User: The target is a DUF4362 domain-containing protein from Jeotgalibacillus.

Target sequence: MVKKLTLLLTLLLLSACASNNLENTTEVKVSFWKGEEPGSKKDIIQEEKDVDVFVSSTADAEELEPARVIKTAPLLQYSLVQDEEVLDYHLWISENDEGYIQSLRPEESRTYQLDTSSIESLKNLLLENDNEVLLDEISFE

Starting nanobody: QVQLVESGGGLVQAGGSLRLSCAASGFESSDLSVYWYRQAPGKEREWVAAIFWFGDLTEYADSVKGRFTISRDNAKNTVYLQMNSLKPEDTAVYYCYVFVGGPYWGQGTQVTVSA

This is the structural model for those sequences.
Amino acid sequence: MVKKLTLLLTLLLLSACASNNLENTTEVKVSFWKGEEPGSKKDIIQEEKDVDVFVSSTADAEELEPARVIKTAPLLQYSLVQDEEVLDYHLWISENDEGYIQSLRPEESRTYQLDTSSIESLKNLLLENDNEVLLDEISFE
Amino acid sequence: QVQLVESGGGLVQAGGSLRLSCAASGFESSDLSVYWYRQAPGKEREWVAAIFWFGDLTEYADSVKGRFTISRDNAKNTVYLQMNSLKPEDTAVYYCYVFVGGPYWGQGTQVTVSA
């Protein structure tokens, strides 16, 4: 278990040198949606283990080609807060264990699919203290 | 219905200042990150500044750092871009942008900086 985690972390660092520096994330800001717009529920995640769930989920997600626009409203939006920048995303997780993220900047608004372990970790983190209802389904335009 | 309306553009000499406004309706601007973009003739639209949905955290493109300031007045549901020390290369149509279930752009406001 520890050896596998160490190897994965090493590979992520190599990938991060070519991408968004996700390892510099110090906190995650979360805003939950209610229907088709942001609701009043917000959270600030500062515990390293919980920040790492969002960071690894974002880093491990695989880009869909071609880019697709999700028609379903997101479950929440989250921001990875870093020293040099903030990265904004929408998050979708369905009751059927499908999950996606999308960057909110138009020049980077690509859809990424979450892997199974990321979906499980995010569900546990988000639902444990909130009883948040997952999306019934996720549809694309 | 989500709507963004920019205003405050105009003609100004180099070294001058302008303040742009982005009036939001159909959502609370404090609930979403709001971005300023600009597009000069014959160029692609480029990011200028952002104000994030959490607190007063802001971010700027390198080309405007120290000259431009983004801010928000939650009581007026309006985001501002204070542009100081303007240069001819700041000439562009300026747009505010938000993502609320999809991308929303304002109609834009023209800024022209003469030498």

Every structure and binding outcome here is a computed prediction, with nothing measured.

Numbering each chain sequentially, would you call the nanobody with Y35F+F54V+Y97R a stronger or weaker binder?

Reply: Weaker, by prediction. In the starting binder, Tyr35 hydrogen-bonds to target Asp88, Phe54 lies against target Lys29, Ser79 and Val86, and Tyr97 bonds to the backbone of target Leu104. Losing a hydroxyl and two rings may undo these contacts, but the design has no reliable pose to check. The start remains the parent sequence.

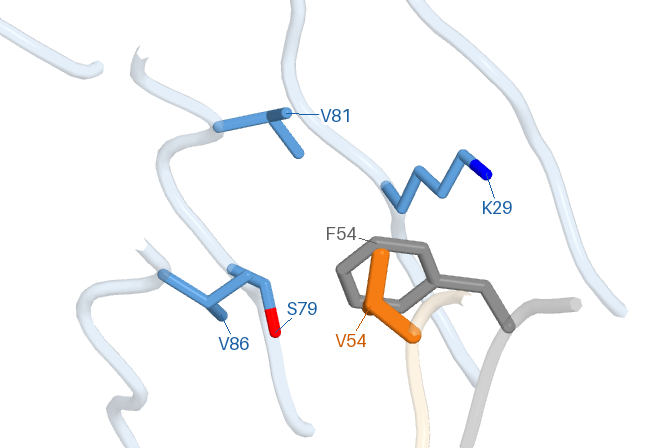
F54V is shown near target Lys29, Ser79 and Val86, with the old side chain gray, the new one orange and target residues blue. Each close-up shows one of several predicted models, with close polar atoms joined by dashes; the text counts only contacts that most of the models share.

User: How would you describe the impact of F52W+F54N+L57R on binding?

Reply: Strongly negative, most likely. The binder's Phe52, Phe54 and Leu57 form a hydrophobic CDR2 cluster around target Val86. The design cannot be placed with confidence, though a larger ring and two polar side chains plausibly disrupt that cluster.

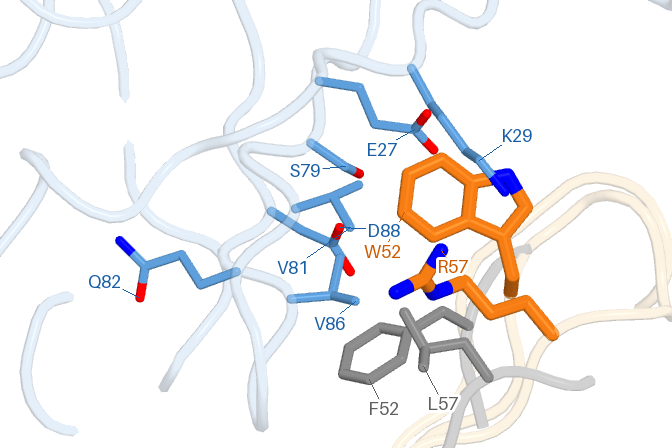
F52W and L57R appear with target Lys29, Val81, Val86 and Asp88.

User: Would S33Y+F54M+Y97N compromise the binder's hold?

Reply: Yes, severely, according to the prediction. The binder's small Ser33, in CDR1, hydrogen-bonds to target Asp88, where tyrosine may not fit. The rings at binder positions 54 and 97 also disappear, and no dependable pose emerges, so the cause stays open.

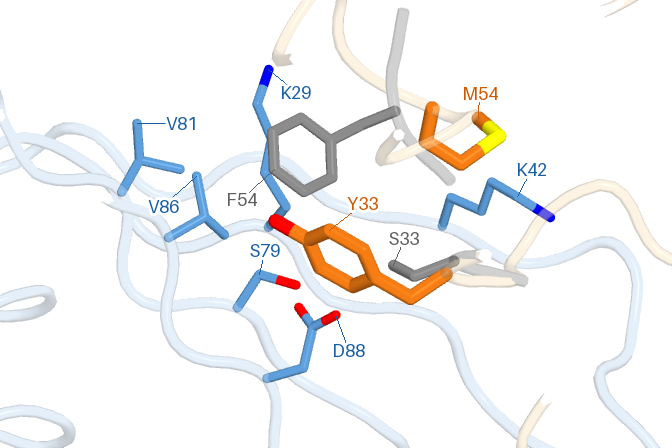
S33Y and F54M are laid onto the parent's pose beside target Lys29, Val86 and Asp88.

User: Is Y35W+F54I+V100A better, worse or the same as the parent sequence?

Reply: It is predicted to be far worse, with no trustworthy pose. Tryptophan replaces the binder tyrosine that bonds to target Asp88 and leans on Arg105, while isoleucine lacks the flat face of binder Phe54. These seem likelier causes than trimming binder Val100, which only grazes target Trp33 and Glu36.

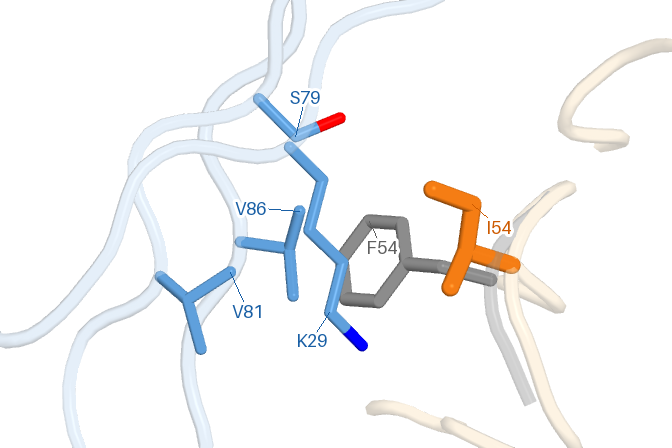
F54I is drawn among target Lys29, Ser79, Val81 and Val86.

User: Would F52Y+G55E+G101T give a stronger or weaker binder?

Reply: A much stronger one, as modelled, and it becomes the parent sequence. Binder Tyr52 keeps the ring against target Val86 and Asp88 and adds a hydrogen bond to target Arg105. In CDR3, Thr101 rests against target Glu36, whereas glycine only brushed target Trp33 and His90. Binder position 55 has no consistent contact before or after. Either new contact could contribute.

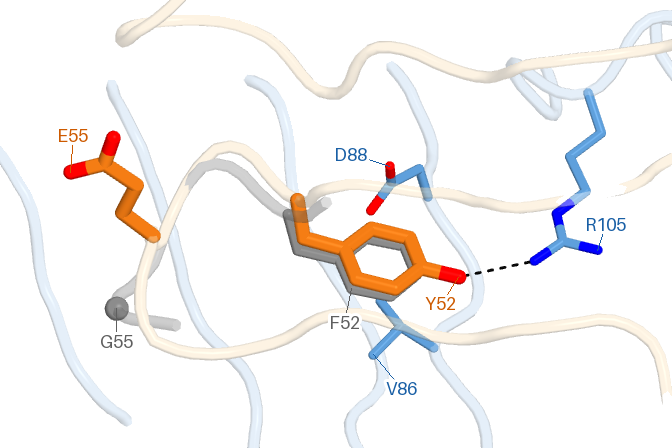
F52Y and G55E are shown with target Val86, Asp88 and Arg105.

User: What impact would D31L+Y52A+T101M have?

Reply: Negligible, most likely, so the parent sequence stays. Binder Ala52 gives up the tyrosine's contacts, but the long Met101 reaches target Trp33 and Ala73 as well as Glu36. Binder Leu31, like the aspartate, touches target Pro38 and keeps a backbone hydrogen bond to target Gln77. Gains may offset losses, so the ring at 52 appears dispensable in this combination.

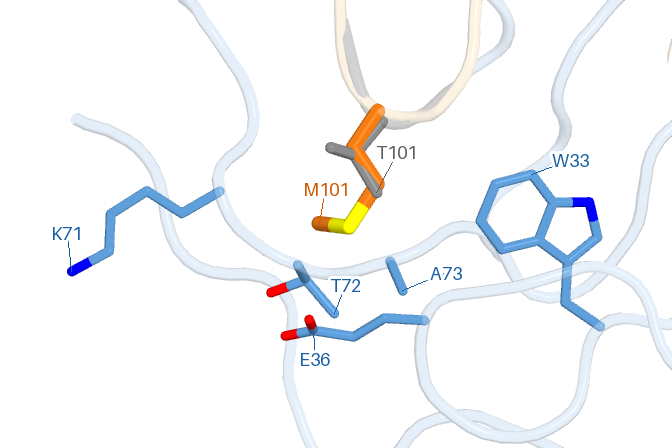
T101M appears beside target Trp33, Glu36 and Ala73.

User: Is E59R+Y97I likely to loosen the hold?

Reply: Yes, a looser hold is expected. Binder Glu59 forms a salt bridge with target Arg105, despite lying near the like-charged target Glu85. Arginine trades this for hydrogen bonds to the backbone of target Gln82, Asp83 and Glu84. Binder Ile97 loses the bond to target Leu104 and hardly reaches Pro106. Binder Tyr35 and Trp47 also part from target Arg105, and gains elsewhere apparently do not compensate.

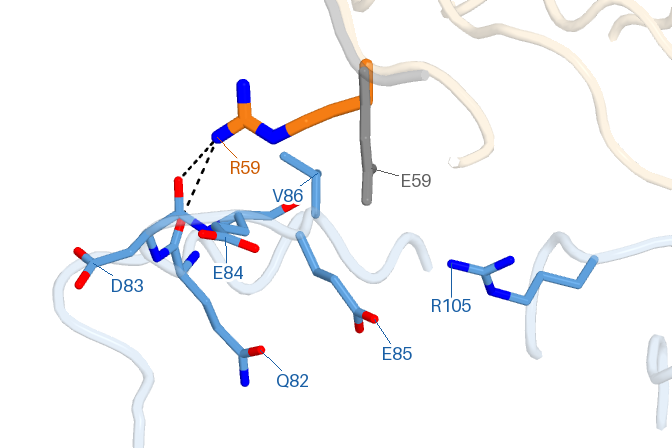
E59R is shown with target Gln82, Asp83, Glu84, Glu85 and Arg105.

User: How does Y52V+Y97T+F99R compare with the parent sequence?

Reply: Far worse in the prediction, which finds no convincing pose. Three binder rings go at once, including Phe99 in CDR3, which nestles against target His90, Gln102 and Leu104. Since an earlier design tolerates alanine at binder position 52, the CDR3 mutations are the likelier cause.

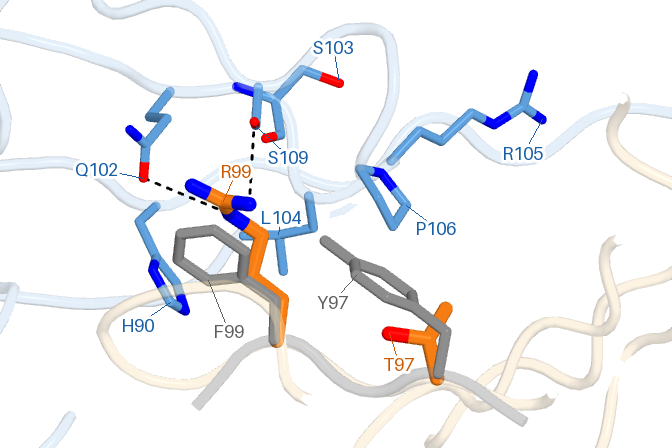
F99R and Y97T are drawn near target His90, Gln102, Leu104 and Pro106.

User: With S33N+Y52K+L57D, is binding stronger or weaker?

Reply: Much weaker, as computed. Binder Asn33 still bonds to target Asp88, and Lys52 gains a salt bridge to it, but the ring contact with target Val86 vanishes. Binder Asp57 merely skims target Lys29. The hydrogen bonds to target Gln77, Ser79 and, from binder position 52, Arg105 are lost too, suggesting that a new charge pair cannot make up for a disturbed fit.

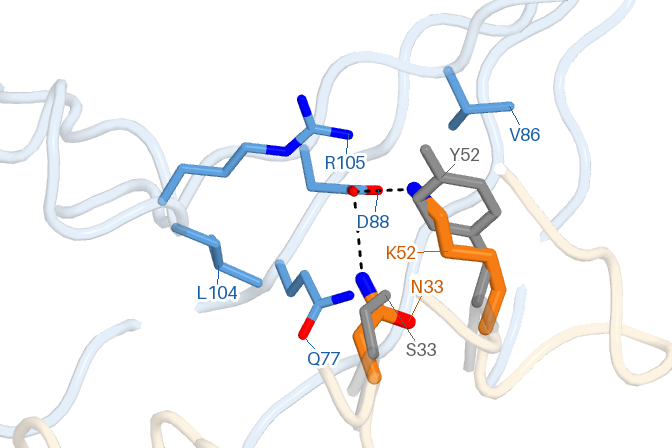
Y52K and S33N appear with target Gln77, Val86, Asp88 and Arg105.

User: How would D31Q+W53V+F54R affect binding?

Reply: Very negatively, by prediction. Binder Trp53 spans target Lys29, Val30, Ser31 and Lys42 and hydrogen-bonds to Ser79. Valine is much smaller, and arginine replacing binder Phe54 could bring positive charge near target Lys29. Without a credible pose, these explanations remain tentative.

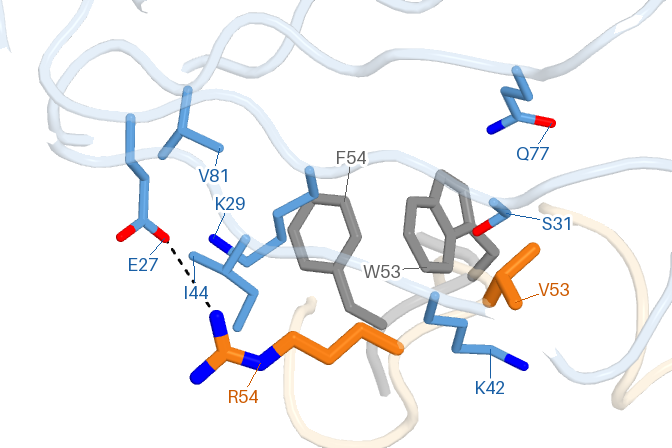
F54R and W53V are shown near target Lys29, Ser31, Lys42 and Val81.

User: Would W53N+Y97V compromise the grip?

Reply: Yes, the modelled grip weakens greatly. Binder Asn53 finds hydrogen bonds to target Ser31 and Lys42 but covers less surface, while Val97 loses the tyrosine's contacts with target Leu104 and Pro106. The binder shifts, gaining some contacts but separating its Asp31 from target Pro38 and breaking its Tyr37 bond to target Glu107. Removing rings on both sides of the interface may let it slide.

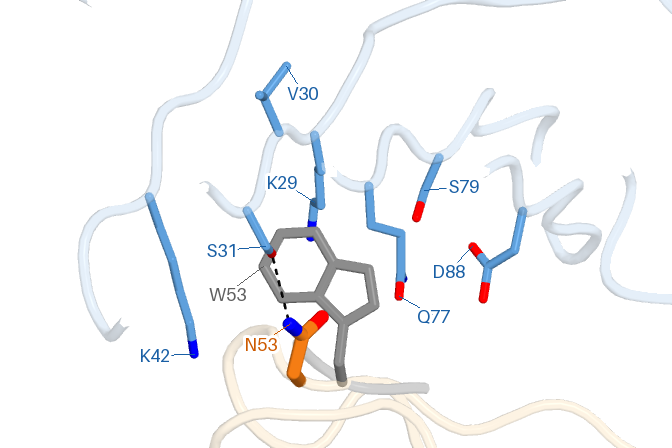
W53N is drawn with target Lys29, Ser31, Lys42 and Ser79.

User: Is E28T+D31L+P103Q better, worse or the same?

Reply: Better, the prediction says, making it the new parent sequence. Binder Gln103 touches target Pro106 and hydrogen-bonds to Ser109, where proline had no lasting contact. In CDR1, Leu31 adds contact with target Glu37, which Thr28 just brushes. Removing two negative charges near that glutamate may help, although no mutation is tested alone.

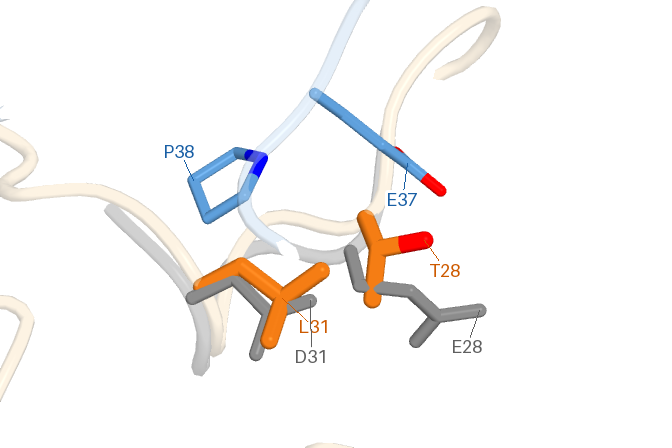
D31L and E28T appear beside target Glu37 and Pro38.

User: If E59Y+Q103V were made, would the binder be stronger or weaker?

Reply: Far weaker, by prediction, and its placement is uncertain. Tyrosine cannot reproduce binder Glu59's salt bridge to target Arg105, and valine cannot make binder Gln103's side-chain hydrogen bonds, so the link to target Ser109 probably goes too. Either loss could matter.

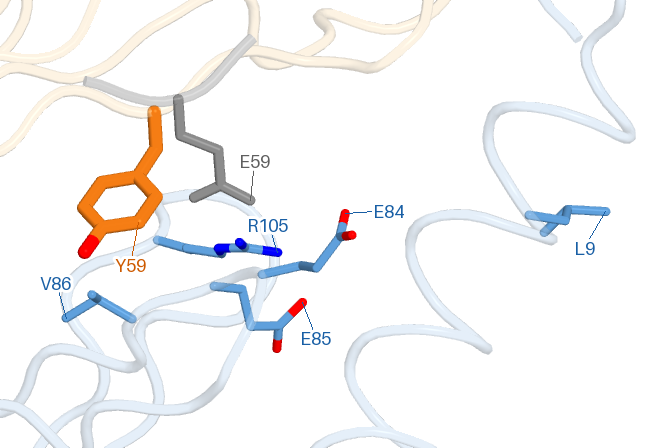
E59Y is shown with target Glu85, Val86 and Arg105.

User: What effect would you expect from S33Y+T101V?

Reply: A strongly negative one, most likely, with no well-defined pose. Valine is about the size of binder Thr101, which touches target Trp33 and Ala73. Tyrosine is far bulkier than binder Ser33, so crowding near target Asp88 is the more plausible explanation.

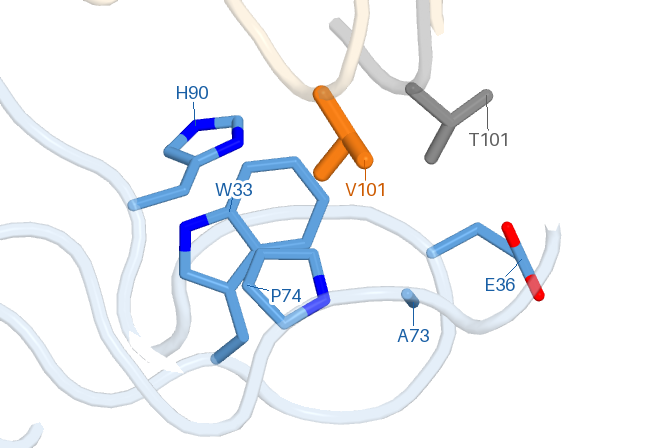
T101V is laid onto the parent's pose near target Trp33, Glu36 and Ala73.

User: Would L32V+V100L compromise the hold?

Reply: Unlikely; the hold is predicted to tighten, and this design becomes the parent sequence. Binder Val32 meets target Pro38 as leucine did, Leu100 only glances off target Trp33 and His90, and Tyr97 loses some packing against target Leu104. The contacts do not explain the gain.

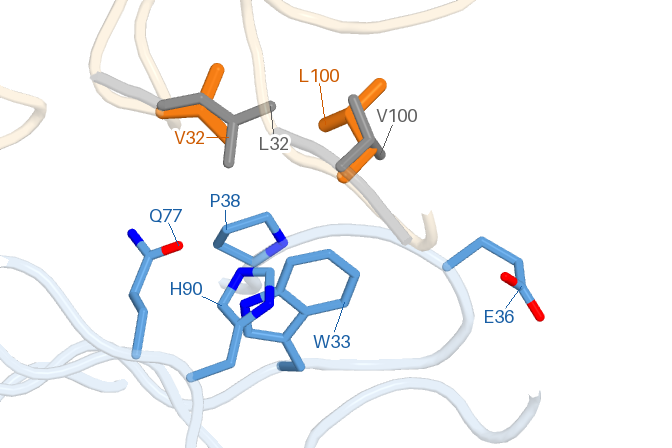
L32V and V100L are drawn with target Trp33, Pro38 and His90.

User: Is W53V+T101V better, worse or the same as the parent sequence?

Reply: About the same, as computed, so it is not carried forward. Binder Val53 retains target Ser31 and Lys42 but loses the tryptophan's other contacts. Meanwhile, binder Val101 adds target Trp33, binder Leu31 moves against target Gly39 and Ser40, and binder Ser33 bonds to target Gln77. These adjustments may compensate for the missing ring.

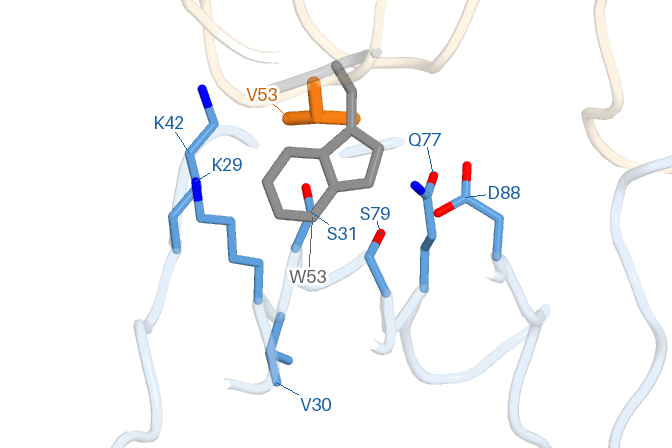
W53V appears among target Lys29, Ser31, Lys42, Gln77 and Ser79.

User: Which design is best overall?

Reply: The one combining E28T+D31L+L32V+F52Y+G55E+V100L+G101T+P103Q, which is predicted to bind far better than the start. Its confidently modelled interface also shows a salt bridge from binder Glu55 to target Lys29 and a backbone hydrogen bond from binder Thr28 to target Glu37.

Final sequence: QVQLVESGGGLVQAGGSLRLSCAASGFTSSLVSVYWYRQAPGKEREWVAAIYWFEDLTEYADSVKGRFTISRDNAKNTVYLQMNSLKPEDTAVYYCYVFLTGQYWGQGTQVTVSA

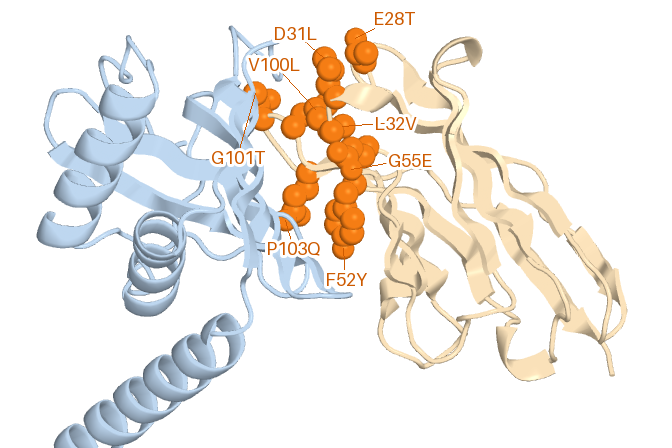
The whole final complex shows the target in pale blue, the binder in pale orange and side chains that differ from the start as orange spheres.

User: What does this target want from a binder?

Reply: The predictions favor aromatic side chains on its strands and nearby loop: binder Phe54 against target Lys29, Val81 and Val86, binder Phe99 against target His90 and Leu104, and binder Tyr97 and framework Tyr37 around target Pro106. They also favor well-placed polar partners: the binder's small Ser33 and its Tyr35 for target Asp88, and its acidic Glu59 for target Arg105.

The improved designs preserve that core and add contacts around it, through binder Tyr52, Leu31, Thr101 and Gln103. Binder positions 52 and 53 can each shrink in some combinations, though without predicted benefit.

The predictions argue against replacing binder Phe54, Tyr97, Tyr35 or Glu59, or enlarging Ser33. Every design that does so fares worse, although each carries other mutations as well.